Engineer: The target is a SelT/SelW/SelH family protein from an unclassified Psychrilyobacter, possibly just one domain of it: MKPVLSIEFCISCGYEKRALTLMETFVRLYKNDVSSFNLIPSSGGAFEIKFEDLLIFSKRSEDRFPITEELLRTLDEKIRDKK

The starting binder is a nanobody, numbered sequentially along its chain: QVQLQESGGGSVQAGGSLKLSCAASGRTIRFLSIGWFRQAPGQDREFVATIDLFGDTNYADSVKGRFTISRDNAKNTGYLQMNSLKPEDTAVYYCAAGDPDAGGDSDEWDYWGQGTQVTVSS

Folding the sequences together gives this model.
Amino acid sequence: MKPVLSIEFCISCGYEKRALTLMETFVRLYKNDVSSFNLIPSSGGAFEIKFEDLLIFSKRSEDRFPITEELLRTLDEKIRDKK
Amino acid sequence: QVQLQESGGGSVQAGGSLKLSCAASGRTIRFLSIGWFRQAPGQDREFVATIDLFGDTNYADSVKGRFTISRDNAKNTGYLQMNSLKPEDTAVYYCAAGDPDAGGDSDEWDYWGQGTQVTVSS
Repeated sequence: MKPVLSIEFCISCGYEKRALTLMETFVRLYKNDVSSFNLIPSSGGAFEIKFEDLLIFSKRSEDRFPITEELLRTLDEKIRDKK
Repeated sequence: QVQLQESGGGSVQAGGSLKLSCAASGRTIRFLSIGWFRQAPGQDREFVATIDLFGDTNYADSVKGRFTISRDNAKNTGYLQMNSLKPEDTAVYYCAAGDPDAGGDSDEWDYWGQGTQVTVSS
């Protein structure tokens, strides 16, 4: 069963461009490896990235935006492990 | 960490061609953008070309139509094909690697090679 990849982002904070840009990269790389890509409007400064049930990045925890290269290396490992 | 090493520089007459290589080691570059910059003596480092992880390219106006950036992720290497070279192309050429959205500002790039000299004589 192919996993779900999601981005939860604070809509009132103006994070939609960051979320859309990151999601474009996810779709272009993982369109054959993921069952769905979810953009989830949220609040409270959220920028939270989940692979299935696993939170792989949390702005709430790290108090920063993710580094795209690091996210992609993590996702690459998780996708390989599912195969 | 990624280590970058340029090669393929040298001297050529105006109108000639050179192909630069940027060999990466340490980690795969497949999640990184590759850029080429150049610096002539007494000048600031100048953006030349970028190629992102999807193969989308961007060029400085001064090199459009003459230079072609490419990458081979299986060989962990980037390339810059330089055609119709002019004396004003004389510079030290630097390979860089960075985040997918790194652009023409050298401050946006995390990894740098040591440079290779290109000299174009009249």

How does it sit?

Analyst: All structures and effects here are computed, and none rests on measurement. The nanobody lies against a helical surface. In CDR1, Phe31 rests on the target's Glu69, Leu72, Arg73 and Asp76, and Leu32 on Glu69. Arg30 forms a salt bridge with Asp76, while Arg27 lies against the like-charged Arg73, which hydrogen-bonds to the Thr28 backbone. In CDR2, Leu53 touches the target's Leu29, Phe54 covers Thr25, Arg28 and Leu29, and Asp56 pairs with Arg28. CDR3's Pro100 meets the target's Thr68.

Engineer: With that as the template, what does L32F/P100H do?

Analyst: It is predicted to stabilize the complex and becomes the template. Phe32 keeps the contact with the target's Glu69, and His100 adds a hydrogen bond to Thr68 that proline cannot make. The binder's Asp99 now also touches Thr68 and hydrogen-bonds to the backbone of Thr68 and Glu69. Either mutation could be responsible.

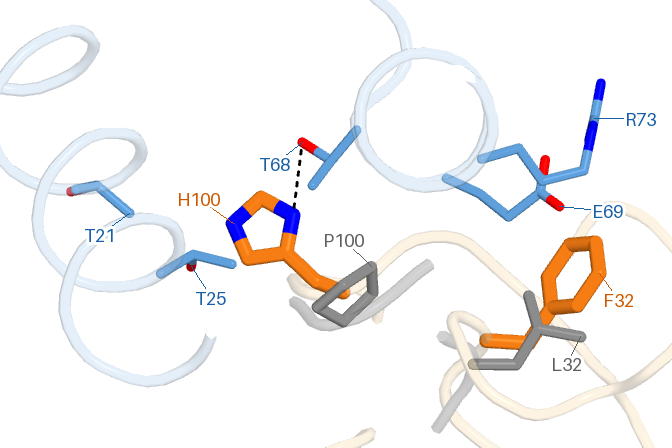
L32F/P100H near the target's Thr68 and Glu69, with old side chains gray, new ones orange and target residues blue. Only one of the repeated predictions is pictured each time, with dashes for its possible hydrogen bonds; some don't hold up in repeat predictions, and the text doesn't count them.

Engineer: And R27K?

Analyst: Predicted affinity falls. Lysine, like arginine in this template, forms a salt bridge with the target's Glu69 and lies against Arg73, so the contacts leave the loss unexplained.

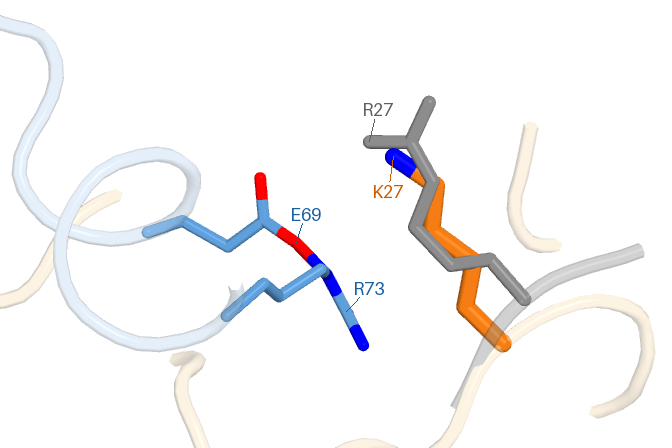
R27K beside the target's Glu69 and Arg73.

Engineer: What about T28S/R30Y?

Analyst: It comes out far behind in the prediction, with no reliable placement on the target. In the template, Thr28 has no lasting contact and Arg30 only grazes the target's Asp76, so the contacts hardly account for it.

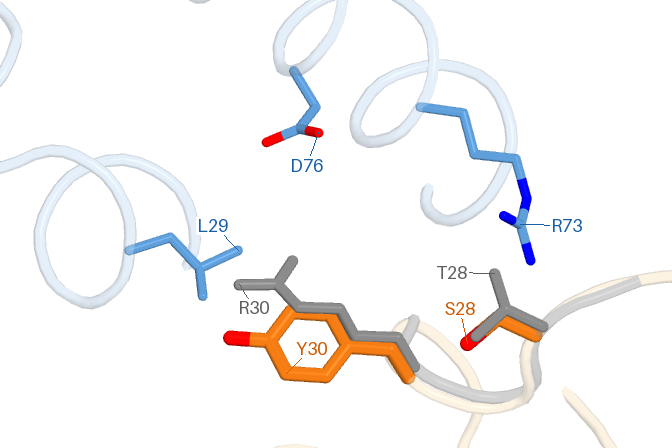
T28S/R30Y near the target's Arg73 and Asp76.

Engineer: How does R27K/F31R fare?

Analyst: Predicted binding is much weaker, and the binding mode becomes uncertain. Phe31 had spanned the target's Leu29, Glu69, Leu72, Arg73 and Asp76. Replacing that ring may be costly in this setting, though R27K carries its own penalty.

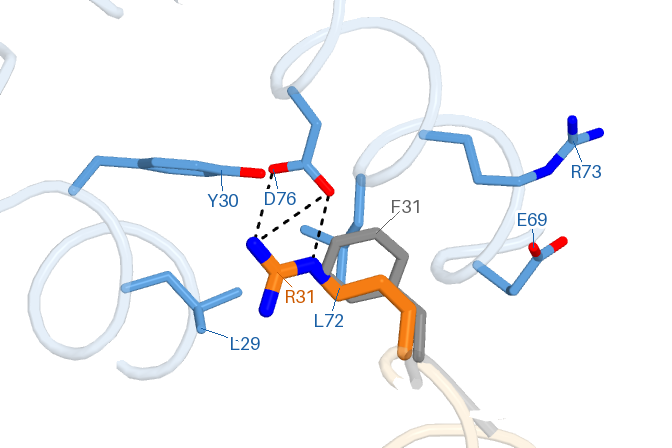
F31R among the target's Leu29, Glu69, Leu72, Arg73 and Asp76.

Engineer: And T28S/D56S/H100Y/A102P?

Analyst: Predicted affinity is about level, so the template stays. Ser56 gives up the salt bridge to the target's Arg28, Tyr100 hydrogen-bonds to Thr68 through backbone, and Pro102 reaches Thr21. Ser28 makes no lasting contact. Gains and losses may cancel.

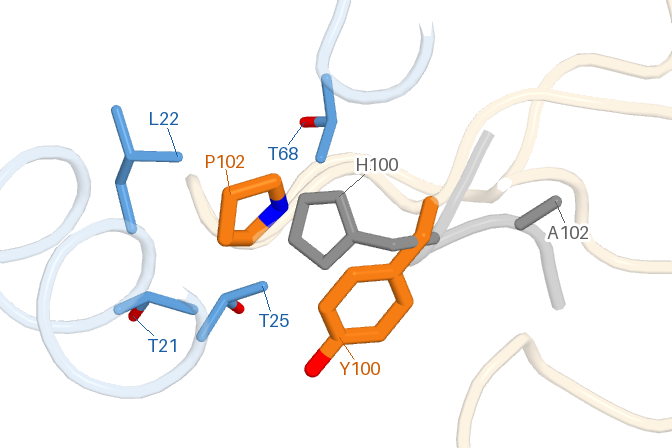
H100Y and A102P near the target's Thr21 and Thr68.

Engineer: What happens with S33A/D99E/H100Y?

Analyst: It is predicted to destabilize the complex greatly, leaving no trustworthy arrangement. Ser33 had no stable contact, and Tyr100 was tolerated in the previous mutant. I suspect Glu99, whose extra carbon could spoil the hydrogen bonds to the target's Thr68 and Glu69 backbone, but it is not isolated.

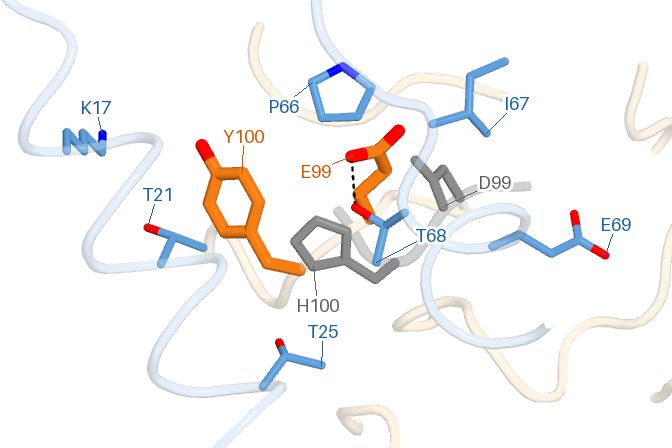
D99E and H100Y near the target's Thr68 and Glu69.

Engineer: And R30Y alone?

Analyst: Predicted affinity falls sharply, and the nanobody cannot be placed reliably. This mutation could therefore account for the T28S/R30Y result. Arg30 only brushes the target's Asp76, though its charge may still help in this template.

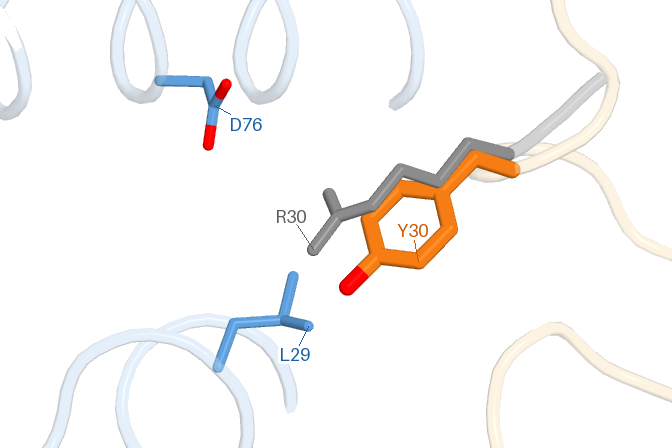
R30Y near the target's Leu29 and Asp76.

Engineer: What does R27K/T28S/D56E/H100I give?

Analyst: It comes out ahead in the prediction and is the new template. The Ser28 backbone hydrogen-bonds to the target's Arg73, Lys27 and Glu56 preserve the salt bridges to Glu69 and Arg28, and Ile100 lies against Thr68 without histidine's hydrogen bond. No single mutation can take the credit, and R27K alone was unfavorable.

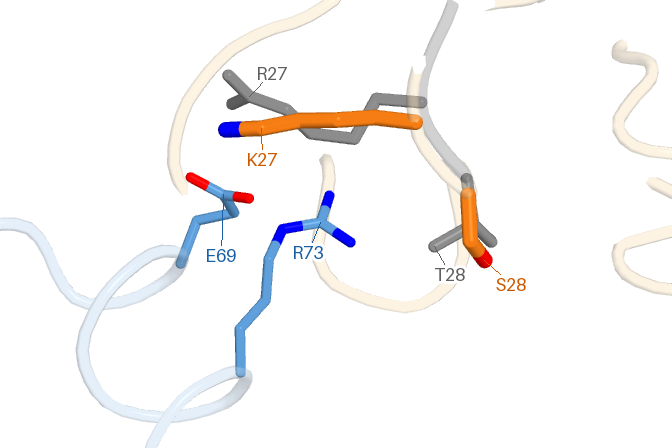
R27K and T28S beside the target's Glu69 and Arg73.

Engineer: How about L53I, in CDR2?

Analyst: Predicted binding is stronger, and Ile53 is carried forward. Leucine rested on the target's Leu29, whereas isoleucine only skims Leu29 and Leu72. The contacts do not explain the gain; perhaps the branched side chain suits the loop's shape.

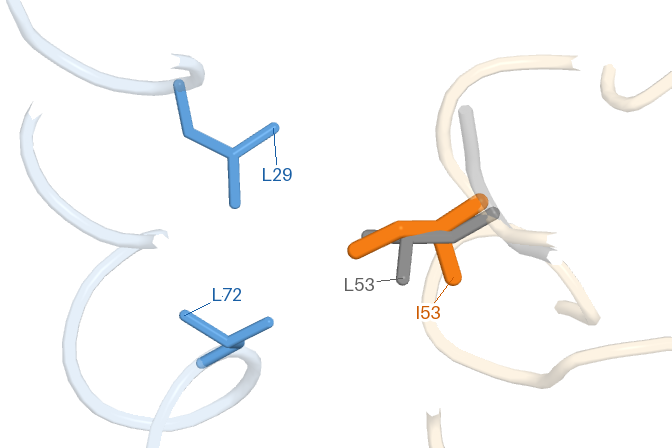
L53I near the target's Leu29 and Leu72.

Engineer: And R30N/F31V?

Analyst: That mutant lands far behind in the prediction, without a dependable binding mode. In this template Arg30 forms a salt bridge with the target's Asp76, which neutral asparagine cannot. Valine is also probably too short to cover Glu69, Leu72, Arg73 and Asp76 as Phe31 does.

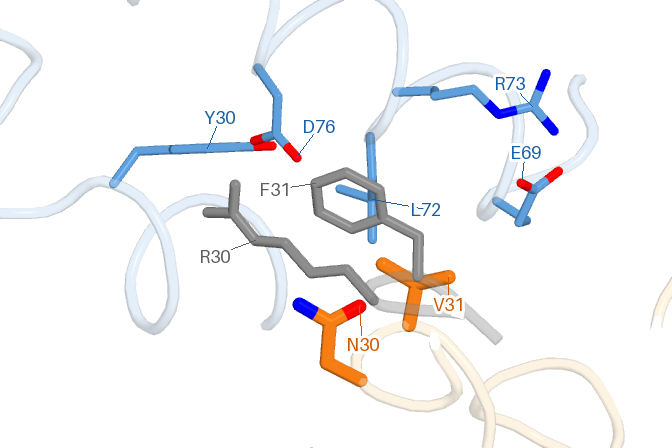
R30N/F31V facing the target's Leu72, Arg73 and Asp76.

Engineer: What does R30Y do on this template?

Analyst: Predicted affinity falls. The salt bridge to the target's Asp76 disappears and Tyr30 finds no lasting contact in exchange, which plausibly explains the loss.

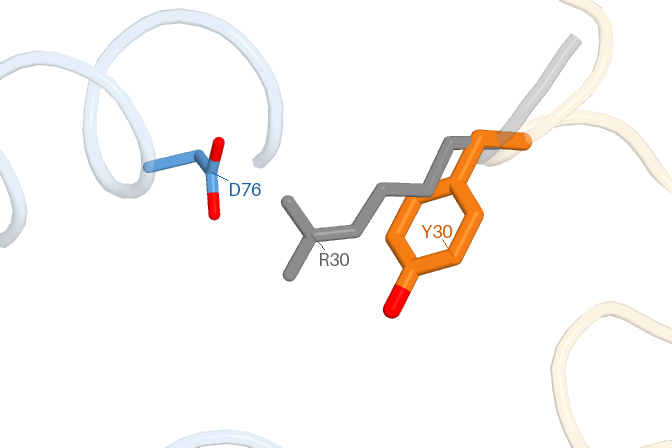
R30Y beside the target's Asp76.

Engineer: And F54A?

Analyst: It is predicted to destabilize the complex severely, with no credible docking left. Phe54 lies across the target's Thr25, Arg28 and Leu29. A methyl group cannot cover that surface, so the ring appears to be an anchor.

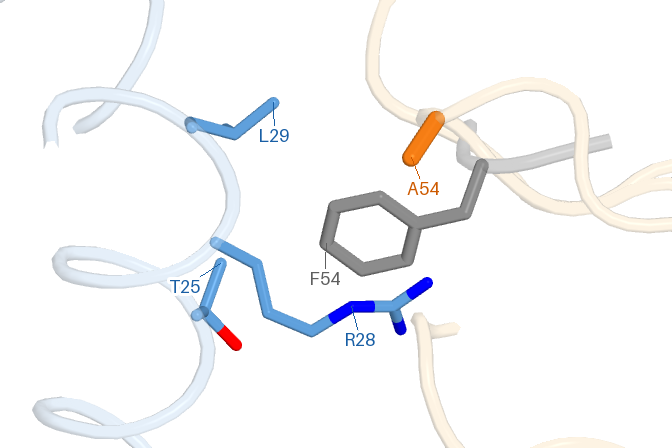
F54A opposite the target's Thr25, Arg28 and Leu29.

Engineer: What about F31W?

Analyst: Predicted binding is essentially unchanged, and the template keeps Phe31. Tryptophan retains the contacts with the target's Glu69, Leu72, Arg73 and Asp76 and reaches Leu29. There seems to be room for a larger ring, but little reward.

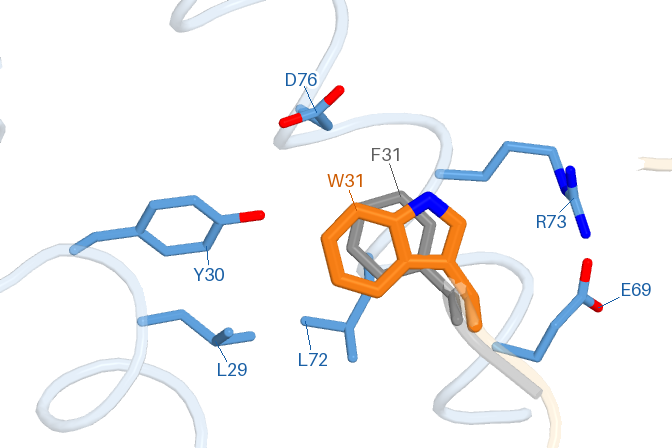
F31W among the target's Leu29, Glu69, Leu72, Arg73 and Asp76.

Engineer: And F32E?

Analyst: Predicted affinity drops steeply, and the nanobody's position becomes uncertain. Phe32 sits against the target's Glu69, so glutamate probably both removes nonpolar packing and brings like charges together.

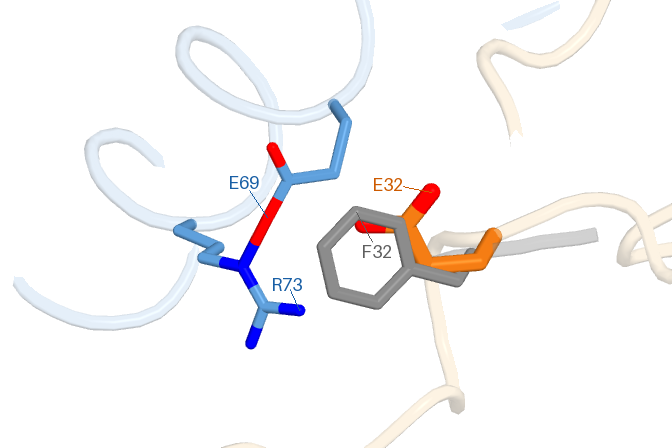
F32E near the target's Glu69 and Arg73.

Engineer: How does F31Y/F54Q/D99H/I100S compare?

Analyst: Predicted binding is far weaker, with no convincing placement. The mutant removes the Phe54 ring, the Asp99 carboxylate that holds the target's backbone, and the Ile100 side chain lying on Thr25 and Thr68. With so much changed, Tyr31 cannot be judged.

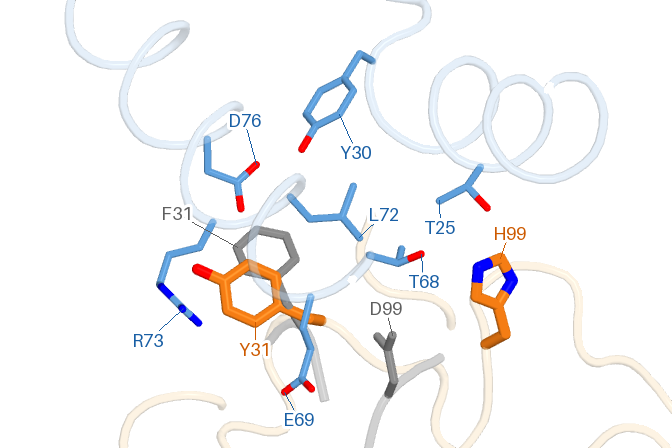
F31Y and D99H near the target's Thr68, Glu69 and Leu72.

Engineer: And F32I/I53M/E56F?

Analyst: It comes out well behind in the prediction, a large loss. Ile32 still touches the target's Glu69, and Met53 sits more fully on Leu29 and Leu72. However, Phe56 forfeits the salt bridge to Arg28, and Ile100 slips off Thr25. Those losses may contribute, although an earlier mutant lost that bridge and stayed level.

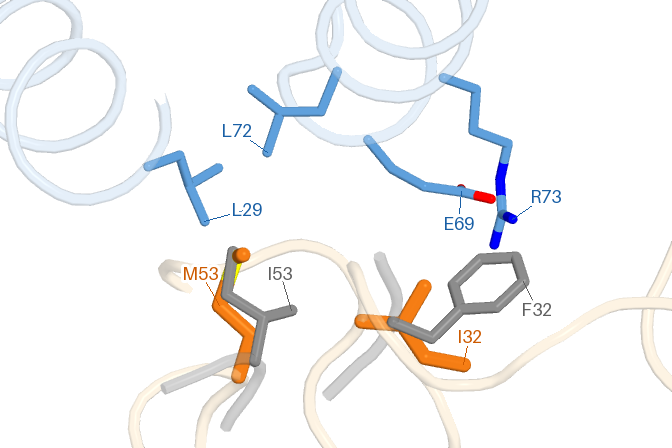
F32I and I53M near the target's Leu29, Glu69 and Leu72.

Engineer: What does R30Y/F31R/I34L do?

Analyst: It is predicted to stabilize the complex and becomes the template. Arg31 takes over the salt bridge to the target's Asp76 while lying along Leu29, Glu69, Leu72 and Arg73. The binder's Tyr30 hydrogen-bonds to Asp76, and Ser28 gains a further hydrogen bond to Arg73. Leu34, like isoleucine, has no stable target contact. R30Y and F31R each appeared in losing mutants, so moving the charge along by one position may be what works, though Leu34 could also matter.

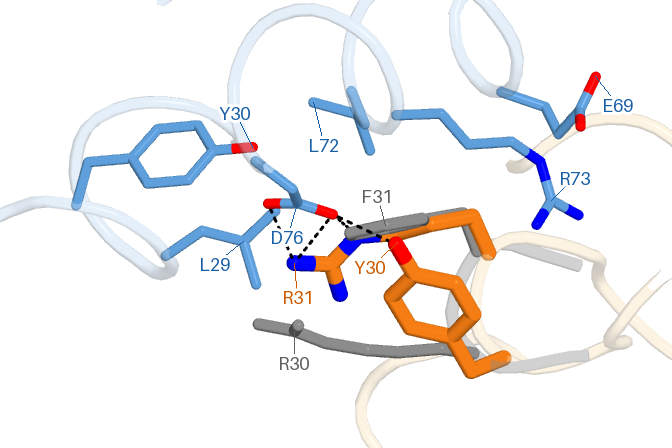
R30Y and F31R near the target's Leu72, Arg73 and Asp76.

Engineer: And F32L/F54R/E56D/D99P?

Analyst: Predicted affinity falls heavily, and no reliable complex emerges. Arg54 would put a positive charge beside the target's Arg28, and Pro99 cannot reproduce aspartate's hydrogen bonds to the Thr68 and Glu69 backbone. Leu32 and Asp56 restore starting residues, making them less likely culprits.

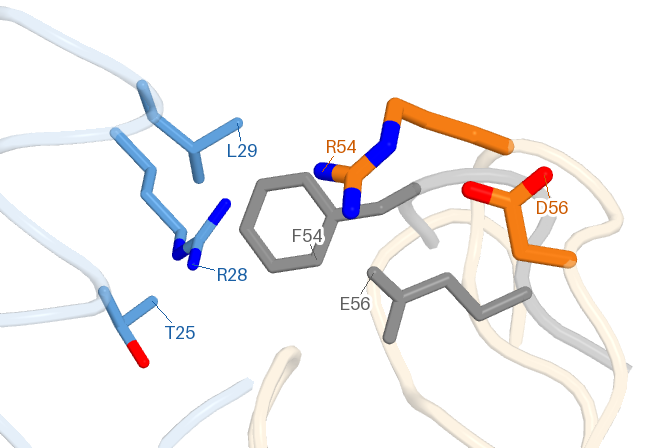
F54R and E56D near the target's Thr25, Arg28 and Leu29.

Engineer: Which design is best overall?

Analyst: The template that gained R30Y/F31R/I34L. It comes out far ahead of the start in the prediction, with a confidently modelled interface. In full it carries R27K/T28S/R30Y/F31R/L32F/I34L/L53I/D56E/P100I, giving this sequence: QVQLQESGGGSVQAGGSLKLSCAASGKSIYRFSLGWFRQAPGQDREFVATIDIFGETNYADSVKGRFTISRDNAKNTGYLQMNSLKPEDTAVYYCAAGDIDAGGDSDEWDYWGQGTQVTVSS

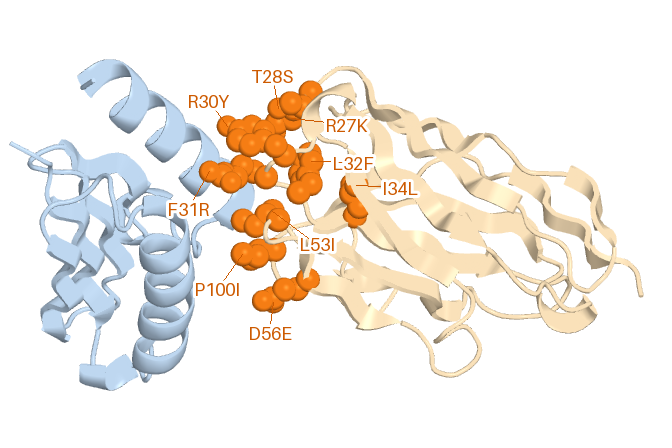
The final complex, with the target pale blue, the binder pale orange and side chains that differ from the start as orange spheres.

Engineer: So what does this target want from a binder?

Analyst: The predictions favor Phe54 over the target's Thr25, Arg28 and Leu29, with an acidic residue at binder position 56 pairing with Arg28 and isoleucine at 53. In CDR3, they favor Asp99 holding the Thr68 and Glu69 backbone, and Ile100 against Thr25 and Thr68.

In CDR1, they favor a large side chain at 31 across the target's Leu72 and Arg73, and an arginine at 30 or 31 for Asp76. The best design pairs Tyr30 with Arg31, has Lys27 and Phe32 against Glu69, and uses Ser28 to hydrogen-bond to Arg73.

They disfavor shrinking Phe54, placing an acid at 32, and removing Arg30 without another partner for Asp76. Replacing Asp99 also looks risky, although it only ever changes alongside other mutations.